Changing a minibinder against a fungal dienelactone hydrolase domain

The starting design is a small protein that lays a helix and a three-stranded sheet against its target, a dienelactone hydrolase domain-containing protein from Agaricomycetes. Every structure and outcome here is computed, and none is confirmed by experiment.

Target: MRKNIKHTWSGYCFGAPFVMDLCAAGSVVAGALAHPAFIDESHFEKLEGPLLLSCPEDDFTFPHAARRRAEDIMVSRKCTYYFQVFSGVKHGFAVRGDPDIETERWAKEESARGIKEWFDRFTA

Starting design: DELLEVIRRALDEGADEIAFLLFRFKGKTFLAVILSDDDGTTVTFYLIDDDGELTEIESPEDAQ

The predicted pose of the binder on its target:
């Protein structure tokens, strides 16, 4: 358990809704989510800052239909976004992708690179 | 690249969920790394200086 540098946020069980809520407040520079869970259309309706979504093709927690709705909303609202969708991987790929499986290794590494480059765009 | 190393290290922690937030507070730029698992959600803050160096801090208010 990490106590001096990291904090447990009692109001949120998951990071994606927390990041989406802060983005809606309009004070963030940019957000990035990997295989997000527990987000819905209302989060995208309120989105104000740049957002990267790094998603696997197969994700029960944020399935294909939900991804399509999120994109439609962001397009209609003219949000600044980057939507990565990796074929052949599933929920957890960014953290638990198997480095011995080429597709999973590539998606995990490309997701990390994408997040870094997204943030570089807004801090240069 | 220190930012990439921080992102890779965070992803390798093995949390169930991970999210990142870049934000400004009192004229300084910070990265929040949000990890979620069965034990709850934790947030780690890094100050990003003008040279692009990251320093882990307890909270953005401690960056002075």
């Amino acid at each position: 358990m990490r106590k001096n540098i990291k904090h447990t946020w009692s109001g949120y069980c998951f990071g994606a809704p927390f990041v989406m809520d802060l983005c809606a407040a309009g004070s963030v520079v940019a957000g990035a989510l990997a295989h997000p869970a527990f987000i819905d259309e209302s989060h995208f309706e309120k989105l104000e800052g740049p957002l990267l979504l790094s998603c696997p093709e197969d994700d029960f927690t944020f399935p294909h239909a939900a991804r399509r709705r999120a994109e439609d909303i962001m397009v209609s609202r003219k949000c600044t976004y980057y939507f990565q969708v990796f074929s052949g991987v599933k929920h957890g790929f960014a953290v638990r992708g198997d480095p011995d499986i080429e597709t999973e290794r590539w998606a995990k590494e490309e997701s990390a690179r994408g997040i870094k480059e997204w943030f570089d765009r807004f801090t240069a | 690249d220190e930012l990439l190393e921080v992102i890779r290290r965070a992803l390798d922690e093995g949390a169930d969920e991970i999210a990142f937030l870049l934000f400004r507070f009192k004229g300084k730029t910070f990265l929040a790394v949000i990890l979620s698992d069965d034990d709850g959600t934790t947030v780690t803050f890094y100050l990003i200086d003008d040279d692009g160096e990251l320093t882990e801090i307890e909270s953005p208010e401690d960056a002075q």

The binder's helix rests Leu4, Ile7 and Leu11 against the target helix bearing Ala112, Ile115 and Lys116, while binder Asp1, Arg8 and Asp12 form salt bridges. Its first strand pairs with a target strand through the backbones of Phe20 and Leu22, whose side chains reach target Phe119. Its third strand runs past target Lys6 and Trp9.

Every change is to the binder, and each trial is compared with the working design, the best so far.

Is Leu4Gln + Ala15Pro beneficial, detrimental or neutral?

Prediction: Detrimental. Gln4 keeps target Lys116 but loses Ala112, and the salt bridge from binder Arg8 to target Glu109 disappears. Pro15, in a loop, adds contact with target Val95. A polar amide may suit the helix's nonpolar contact face poorly, though neither change is tested alone.

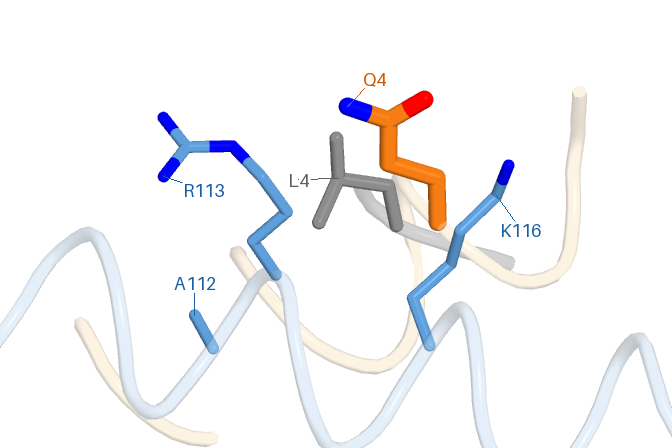
Leu4Gln near target Ala112 and Lys116, with the old side chain gray, the new one orange and target residues blue. Throughout, dashed lines are the polar contacts of just the one model drawn; the text counts only contacts that most of the models share.

Is binding preserved with Leu4His + Val43Gln?

Prediction: No, it is greatly reduced. His4 also lets go of target Ala112. On the third strand, Gln43 gives up valine's backbone pairing with target His7 and its packing against Trp9, hydrogen bonding to the Trp9 backbone instead. That seems a poor exchange.

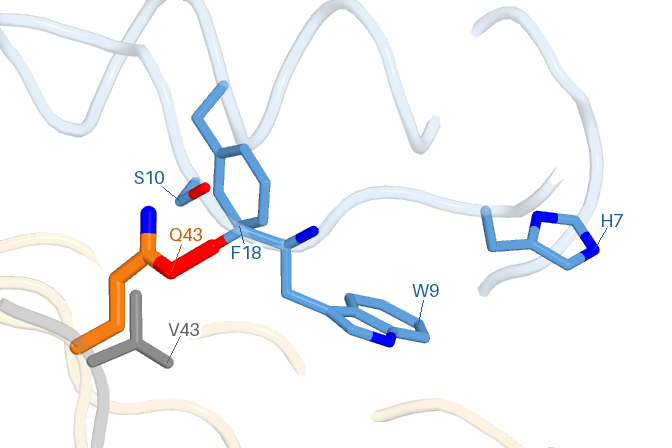
Val43Gln beside target His7 and Trp9.

Does Leu11Phe + Gly14Asp make a weaker or stronger partner?

Prediction: Stronger, it appears. Leu11 touches target Ala94 and Ala112; the larger phenylalanine keeps these and reaches Ala34, Lys108, Ser111 and Ile115. Asp14, in the loop, finds no lasting partner, so filling this pocket is the likelier cause. Both changes enter the working design.

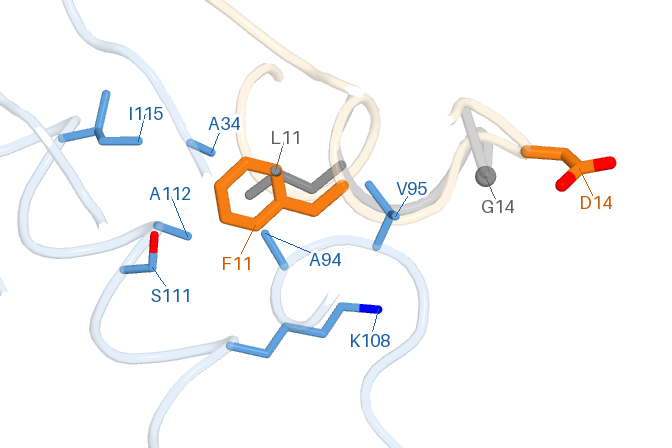
Leu11Phe + Gly14Asp with target Ala34, Ala94, Ala112 and Ile115.

What word describes the effect of Asp12Ile + Asp16Phe + Phe23Ile on binding?

Prediction: Decline. Ile12 forfeits a salt bridge to target Lys108, and Ile23 loses phenylalanine's contact with target Ile5. Phe16 trades a salt bridge to target Arg96 for backbone hydrogen bonds and packing around His91, while binder Asp14 takes over Arg96. The gains apparently fall short of the losses.

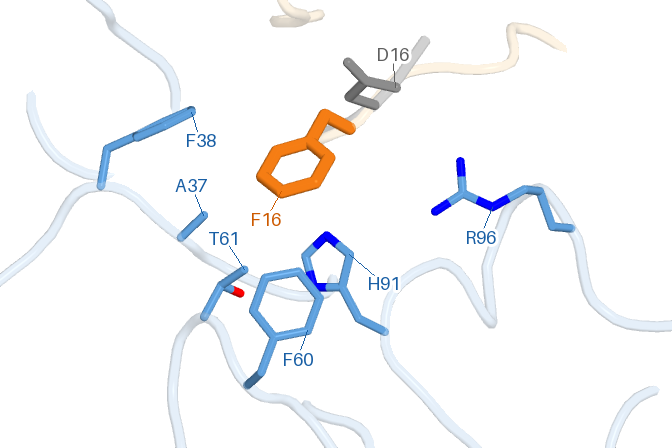
Asp16Phe among target Phe38, Thr61, His91 and Arg96.

With Ser36Ile + Asp37Tyr + Ile57Val, does the binder still hold on as well?

Prediction: Yes, and far better. On the second strand, Ile36 packs against target Gly15, replacing serine's hydrogen bond there and its contact with Phe14. Neither Tyr37 nor Val57 makes steady contact. Elsewhere, binder Asp14, Leu21 and Glu61 gain target Arg96, Val19 and Asn4 respectively, while Asp12 loses Lys108. The local contacts hardly explain so large a gain; the binder may settle differently overall. All three changes are carried forward.

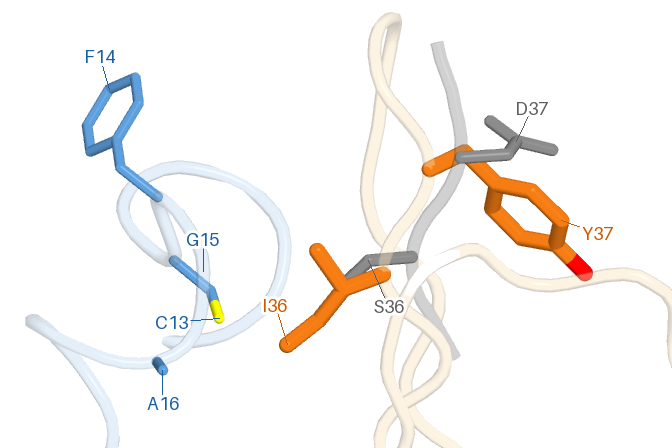
Ser36Ile + Asp37Tyr beside target Cys13, Phe14 and Gly15.

Which label fits Asp1Asn + Phe23Tyr: beneficial, detrimental or neutral?

Prediction: Detrimental. Uncharged Asn1 loses the salt bridge to target Lys116. In the working design, Phe23 on the first strand now lies against target Trp9 and Val28; tyrosine keeps only Val28. Either loss could matter.

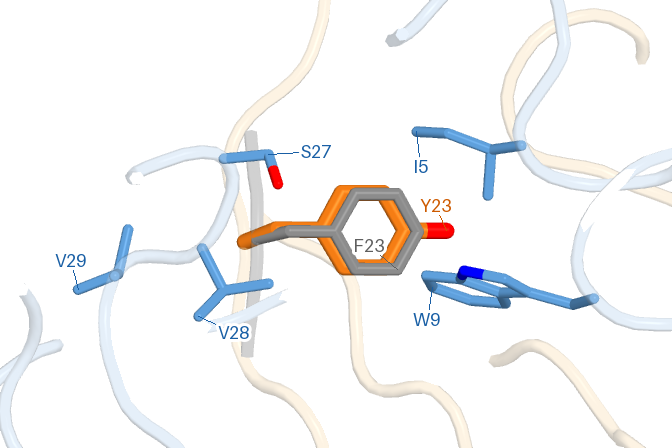
Phe23Tyr near target Trp9 and Val28.

Does binding survive Asp16Tyr + Arg24Ile intact?

Prediction: No, it falls sharply. Tyr16 retains the backbone hydrogen bonds Asp16 now makes to target His35 and His91, and Ile24 still touches target Val29. The changed sites explain little, but binder Leu21 and Phe23 both lose target Trp9, suggesting a disturbance along the strand.

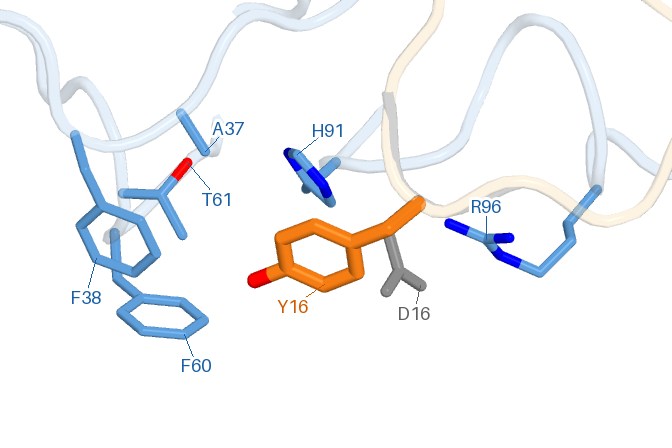
Asp16Tyr near target Phe38, His91 and Arg96.

Is the Leu3Ile + Phe11Leu + Phe25Met variant a weaker or stronger partner?

Prediction: Much weaker, it appears. Back at leucine, position 11 no longer reaches target Ala34, Ser111 or Ile115. Ile3 loses target Lys116, Met25 loses target Ile5, and the binder shifts. This fits a need for bulk at position 11, though the other changes may share the cost.

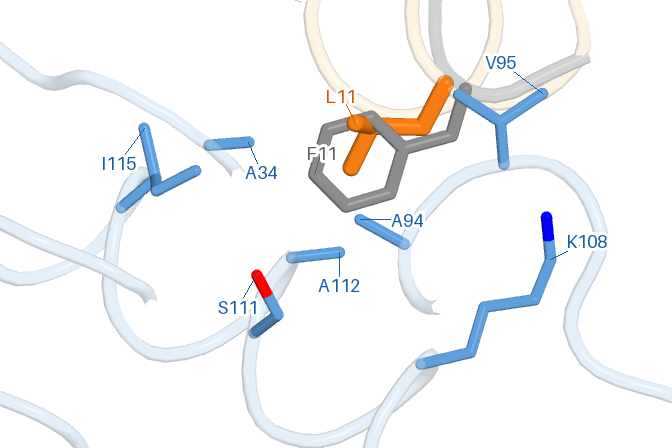
Phe11Leu among target Ala34, Ala94, Ser111 and Ile115.

What does Ile18Tyr + Pro60Trp do to binding?

Prediction: Decline, and a large one. Tyr18 preserves the first strand's backbone pairing with target Ala34 but swaps Val95 for Ala34, His35 and Ala94, while binder Phe11 loses target Ile115. The rings may crowd each other. In the binder's tail, Trp60 loses proline's contact with target Ile5.

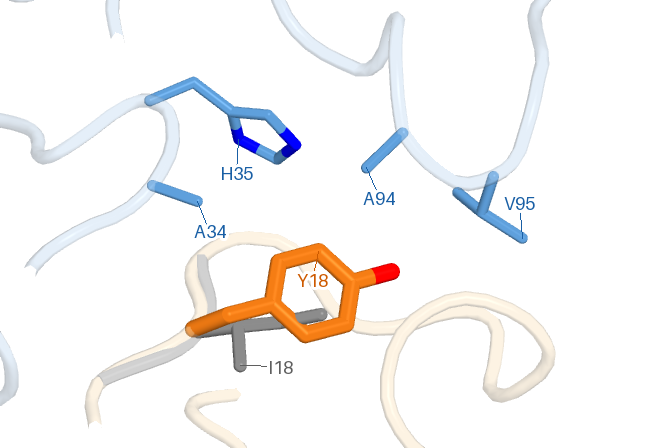
Ile18Tyr beside target Ala34, His35, Ala94 and Val95.

Does the Leu4Ile + Ile18Asp variant grip the target as well as before?

Prediction: No, it holds on less well. Ile4 keeps leucine's contacts with target Ala112 and Lys116. Asp18 hydrogen bonds to target His35 but, like tyrosine, abandons Val95. Replacing nonpolar packing with a charge that is costly to bury seems the likelier problem.

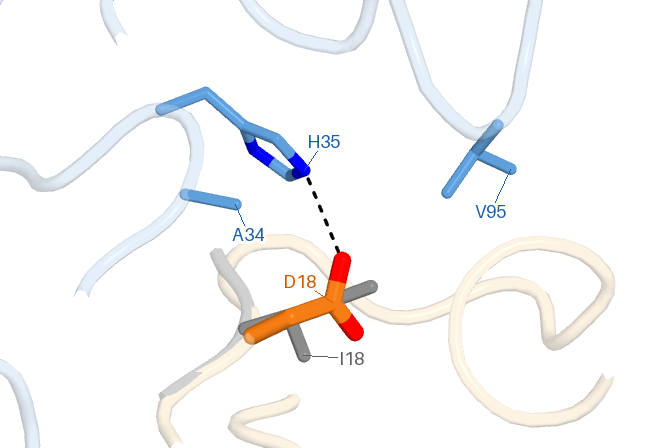
Ile18Asp near target His35 and Val95.

Would you call Ile7Tyr + Phe11Thr + Phe23Leu beneficial, detrimental or neutral?

Prediction: Strongly detrimental. Small, polar Thr11 only grazes the pocket that phenylalanine fills. Tyr7 loses target Lys116, and Leu23 loses target Trp9. Packing thins on both helix and strand, which probably accounts for the drop.

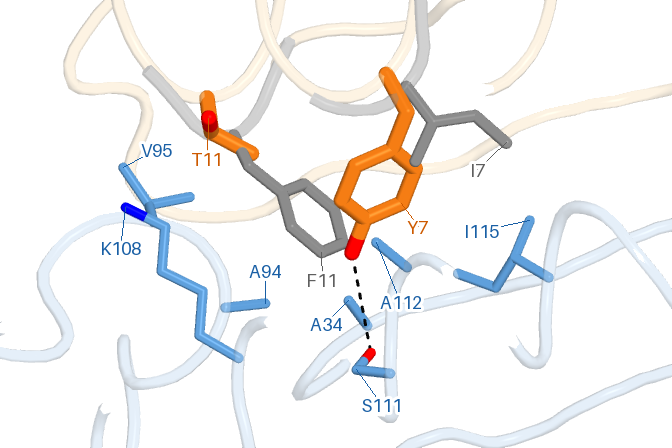
Phe11Thr + Ile7Tyr with target Ala94, Ala112 and Ile115.

Is binding maintained with Leu4Val + Phe45Leu?

Prediction: No, it is far lower. Shorter Val4 no longer reaches target Ala112. On the third strand, Phe45 spans target Ile5, Lys6 and Trp9, whereas leucine touches only Trp9. Both replacements are nonpolar, so size and shape appear to matter as well.

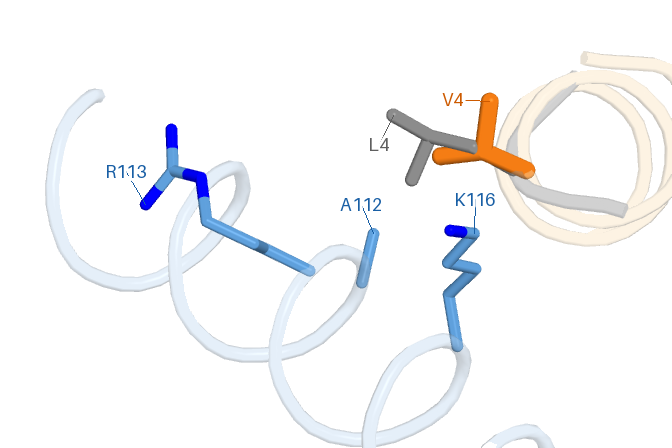
Leu4Val near target Ala112 and Lys116.

Weaker or stronger: what kind of partner does Phe20Trp + Phe25Leu give?

Prediction: A much weaker one, it appears. Trp20 still touches target Ile115 and Phe119 but loses both backbone pairing and packing with Ala32. Leu25 loses target Ile5, and the binder moves. Tryptophan may be too bulky to let the strands meet here.

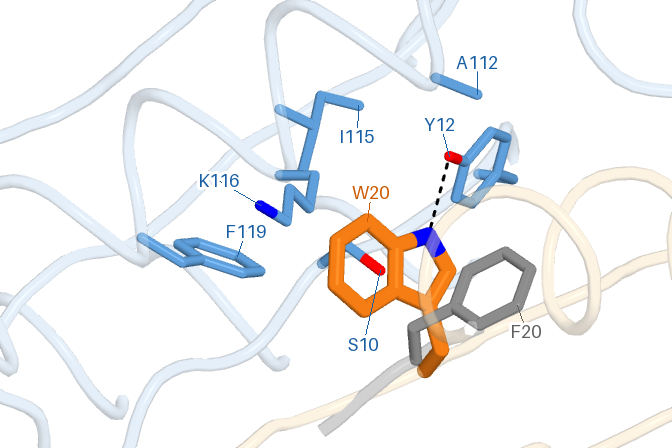
Phe20Trp near target Ile115 and Phe119, with the old binder laid onto the new pose.

Which verdict sums up binding after Glu17Leu + Glu58Asp + Glu61Gln?

Prediction: Decline, a steep one. Leu17 stays against target Pro36 and Ala37 but cannot make glutamate's hydrogen bond to the Ala37 backbone. In the tail, shorter Asp58 loses a salt bridge to target Lys6, and Gln61 leaves target Asn4 and Ile5. These polar contacts seem to need the right reach and charge.

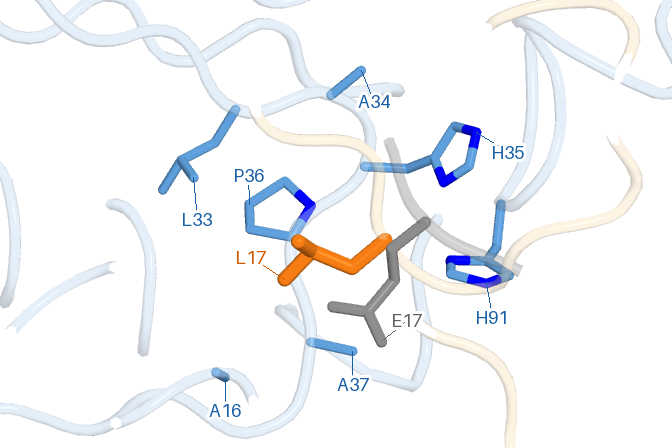
Glu17Leu beside target Pro36 and Ala37.

Does the binder hold on as well with Leu22Ile + Phe23Asp + Ile34Glu?

Prediction: No, far less well. The variant has no reliably modelled position, so its contacts are unknown. Leu22 normally pairs with target Val29 and Ala30 and nestles against Phe119, Phe122 and Thr123. Branching that side chain differently could disturb the fit, as could placing acids at position 23, facing target Trp9, and position 34, near target Val19.

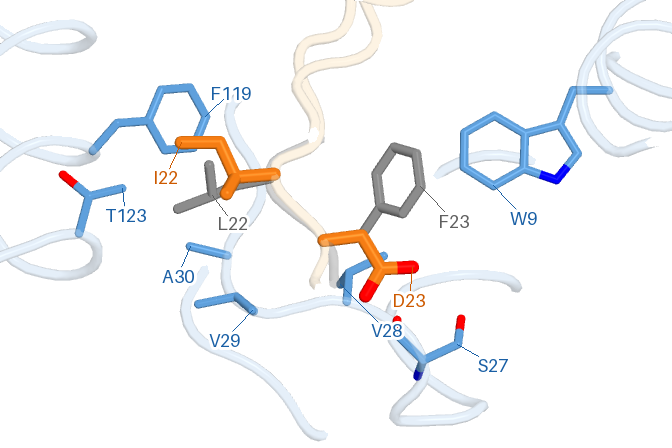
Leu22Ile + Phe23Asp near target Trp9, Val29 and Phe119, with the variant laid onto the earlier design's pose.

How would you label Leu21His + Thr41Asp: beneficial, detrimental or neutral?

Prediction: Severely detrimental. Again the binder cannot be placed with confidence. In the working design, Leu21 sits among target Trp9, Val19, Leu22 and Val28, and Thr41 touches target Cys13. A polar ring and a charge plausibly suit these nonpolar neighbours badly.

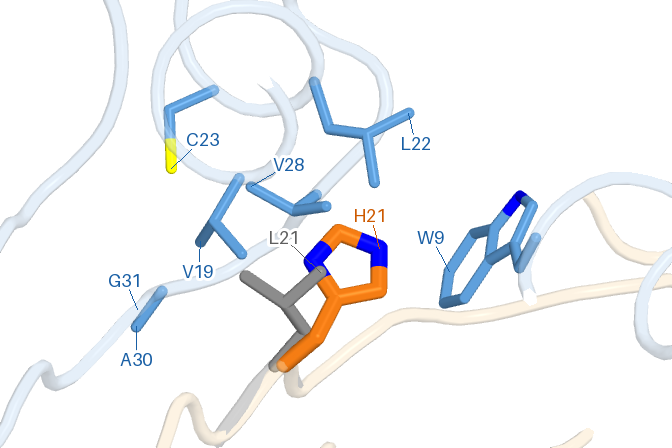
Leu21His among target Trp9, Val19, Leu22 and Val28, with the variant laid onto the earlier design's pose.

Is binding preserved in the Asp1Lys + Phe23Leu variant?

Prediction: No, it is reduced. Lys1 puts a positive charge near target Lys116 and loses that contact. Leu23 again keeps target Val28 without Trp9. The same losses accompany Asp1Asn + Phe23Tyr, so the contributions of the two positions remain entangled.

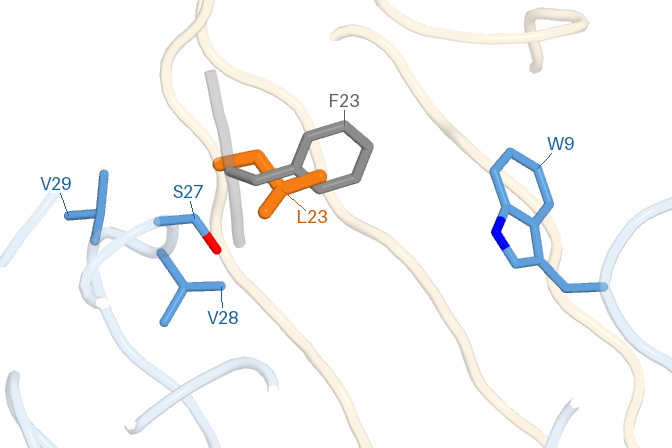
Phe23Leu near target Trp9 and Val28.

Does Asp16Pro + Leu21Phe leave a weaker or stronger partner?

Prediction: Far weaker, it appears. Pro16, which has no backbone NH, keeps the hydrogen bond to target His91 but loses His35. Phe21 retains target Val19 and Val28 yet loses Trp9 and Leu22, perhaps because a flat ring fits this hollow less well than leucine.

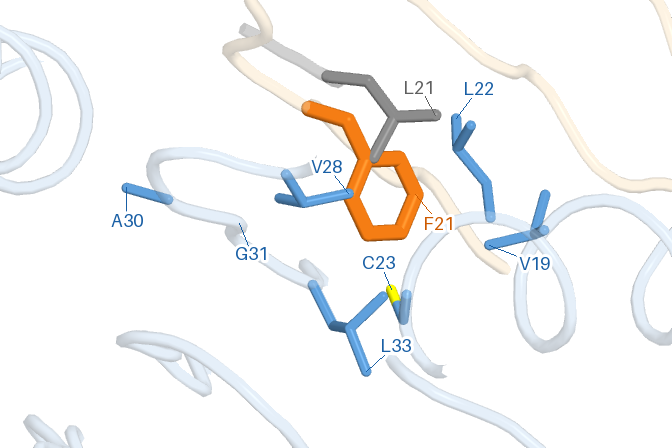
Asp16Pro's companion change, Leu21Phe, among target Val19, Leu22 and Val28.

The best design overall carries Leu11Phe + Gly14Asp + Ser36Ile + Asp37Tyr + Ile57Val. It has a confidently modelled interface and is predicted to bind far better than the start.

Final design: DELLEVIRRAFDEDADEIAFLLFRFKGKTFLAVILIYDDGTTVTFYLIDDDGELTEVESPEDAQ

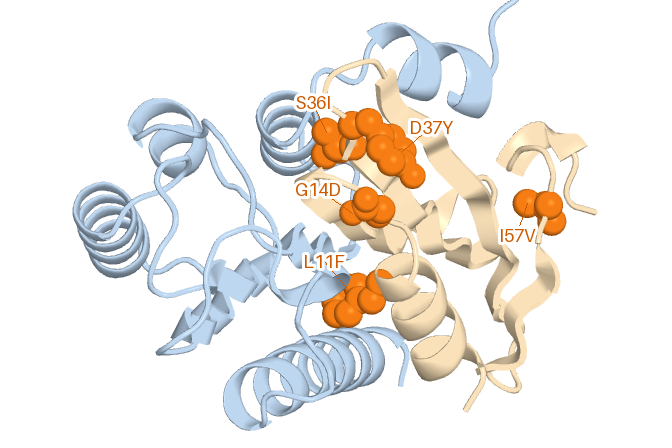
The final complex, with the target pale blue, the binder pale orange and side chains that differ from the start as orange spheres.

What does this target want from a binder? Because changes come in groups, each preference is an inference. On the binder's helix, the predictions favor leucine at 4 and isoleucine at 7 against target Ala112, and phenylalanine at 11 in the pocket beside target Ala94 and Ile115. On the first strand, they favor unbroken backbone pairing with target Val29 to Ala34 and closely fitted nonpolar side chains: Ile18, Phe20, Leu21, Leu22, Phe23 and Phe25. Binder Phe45 helps cover the target's Ile5 and Trp9 patch, and Ile36 meets target Gly15.

Around the rim, they favor acids: binder Asp1, Asp14 and Glu58 facing target Lys116, Arg96 and Lys6, with Asp16, Glu17 and Glu61 supplying hydrogen bonds. They disfavor polar or charged groups at the nonpolar sites, smaller replacements for the contacting phenylalanines, and extra bulk at binder positions 18, 20 and 21.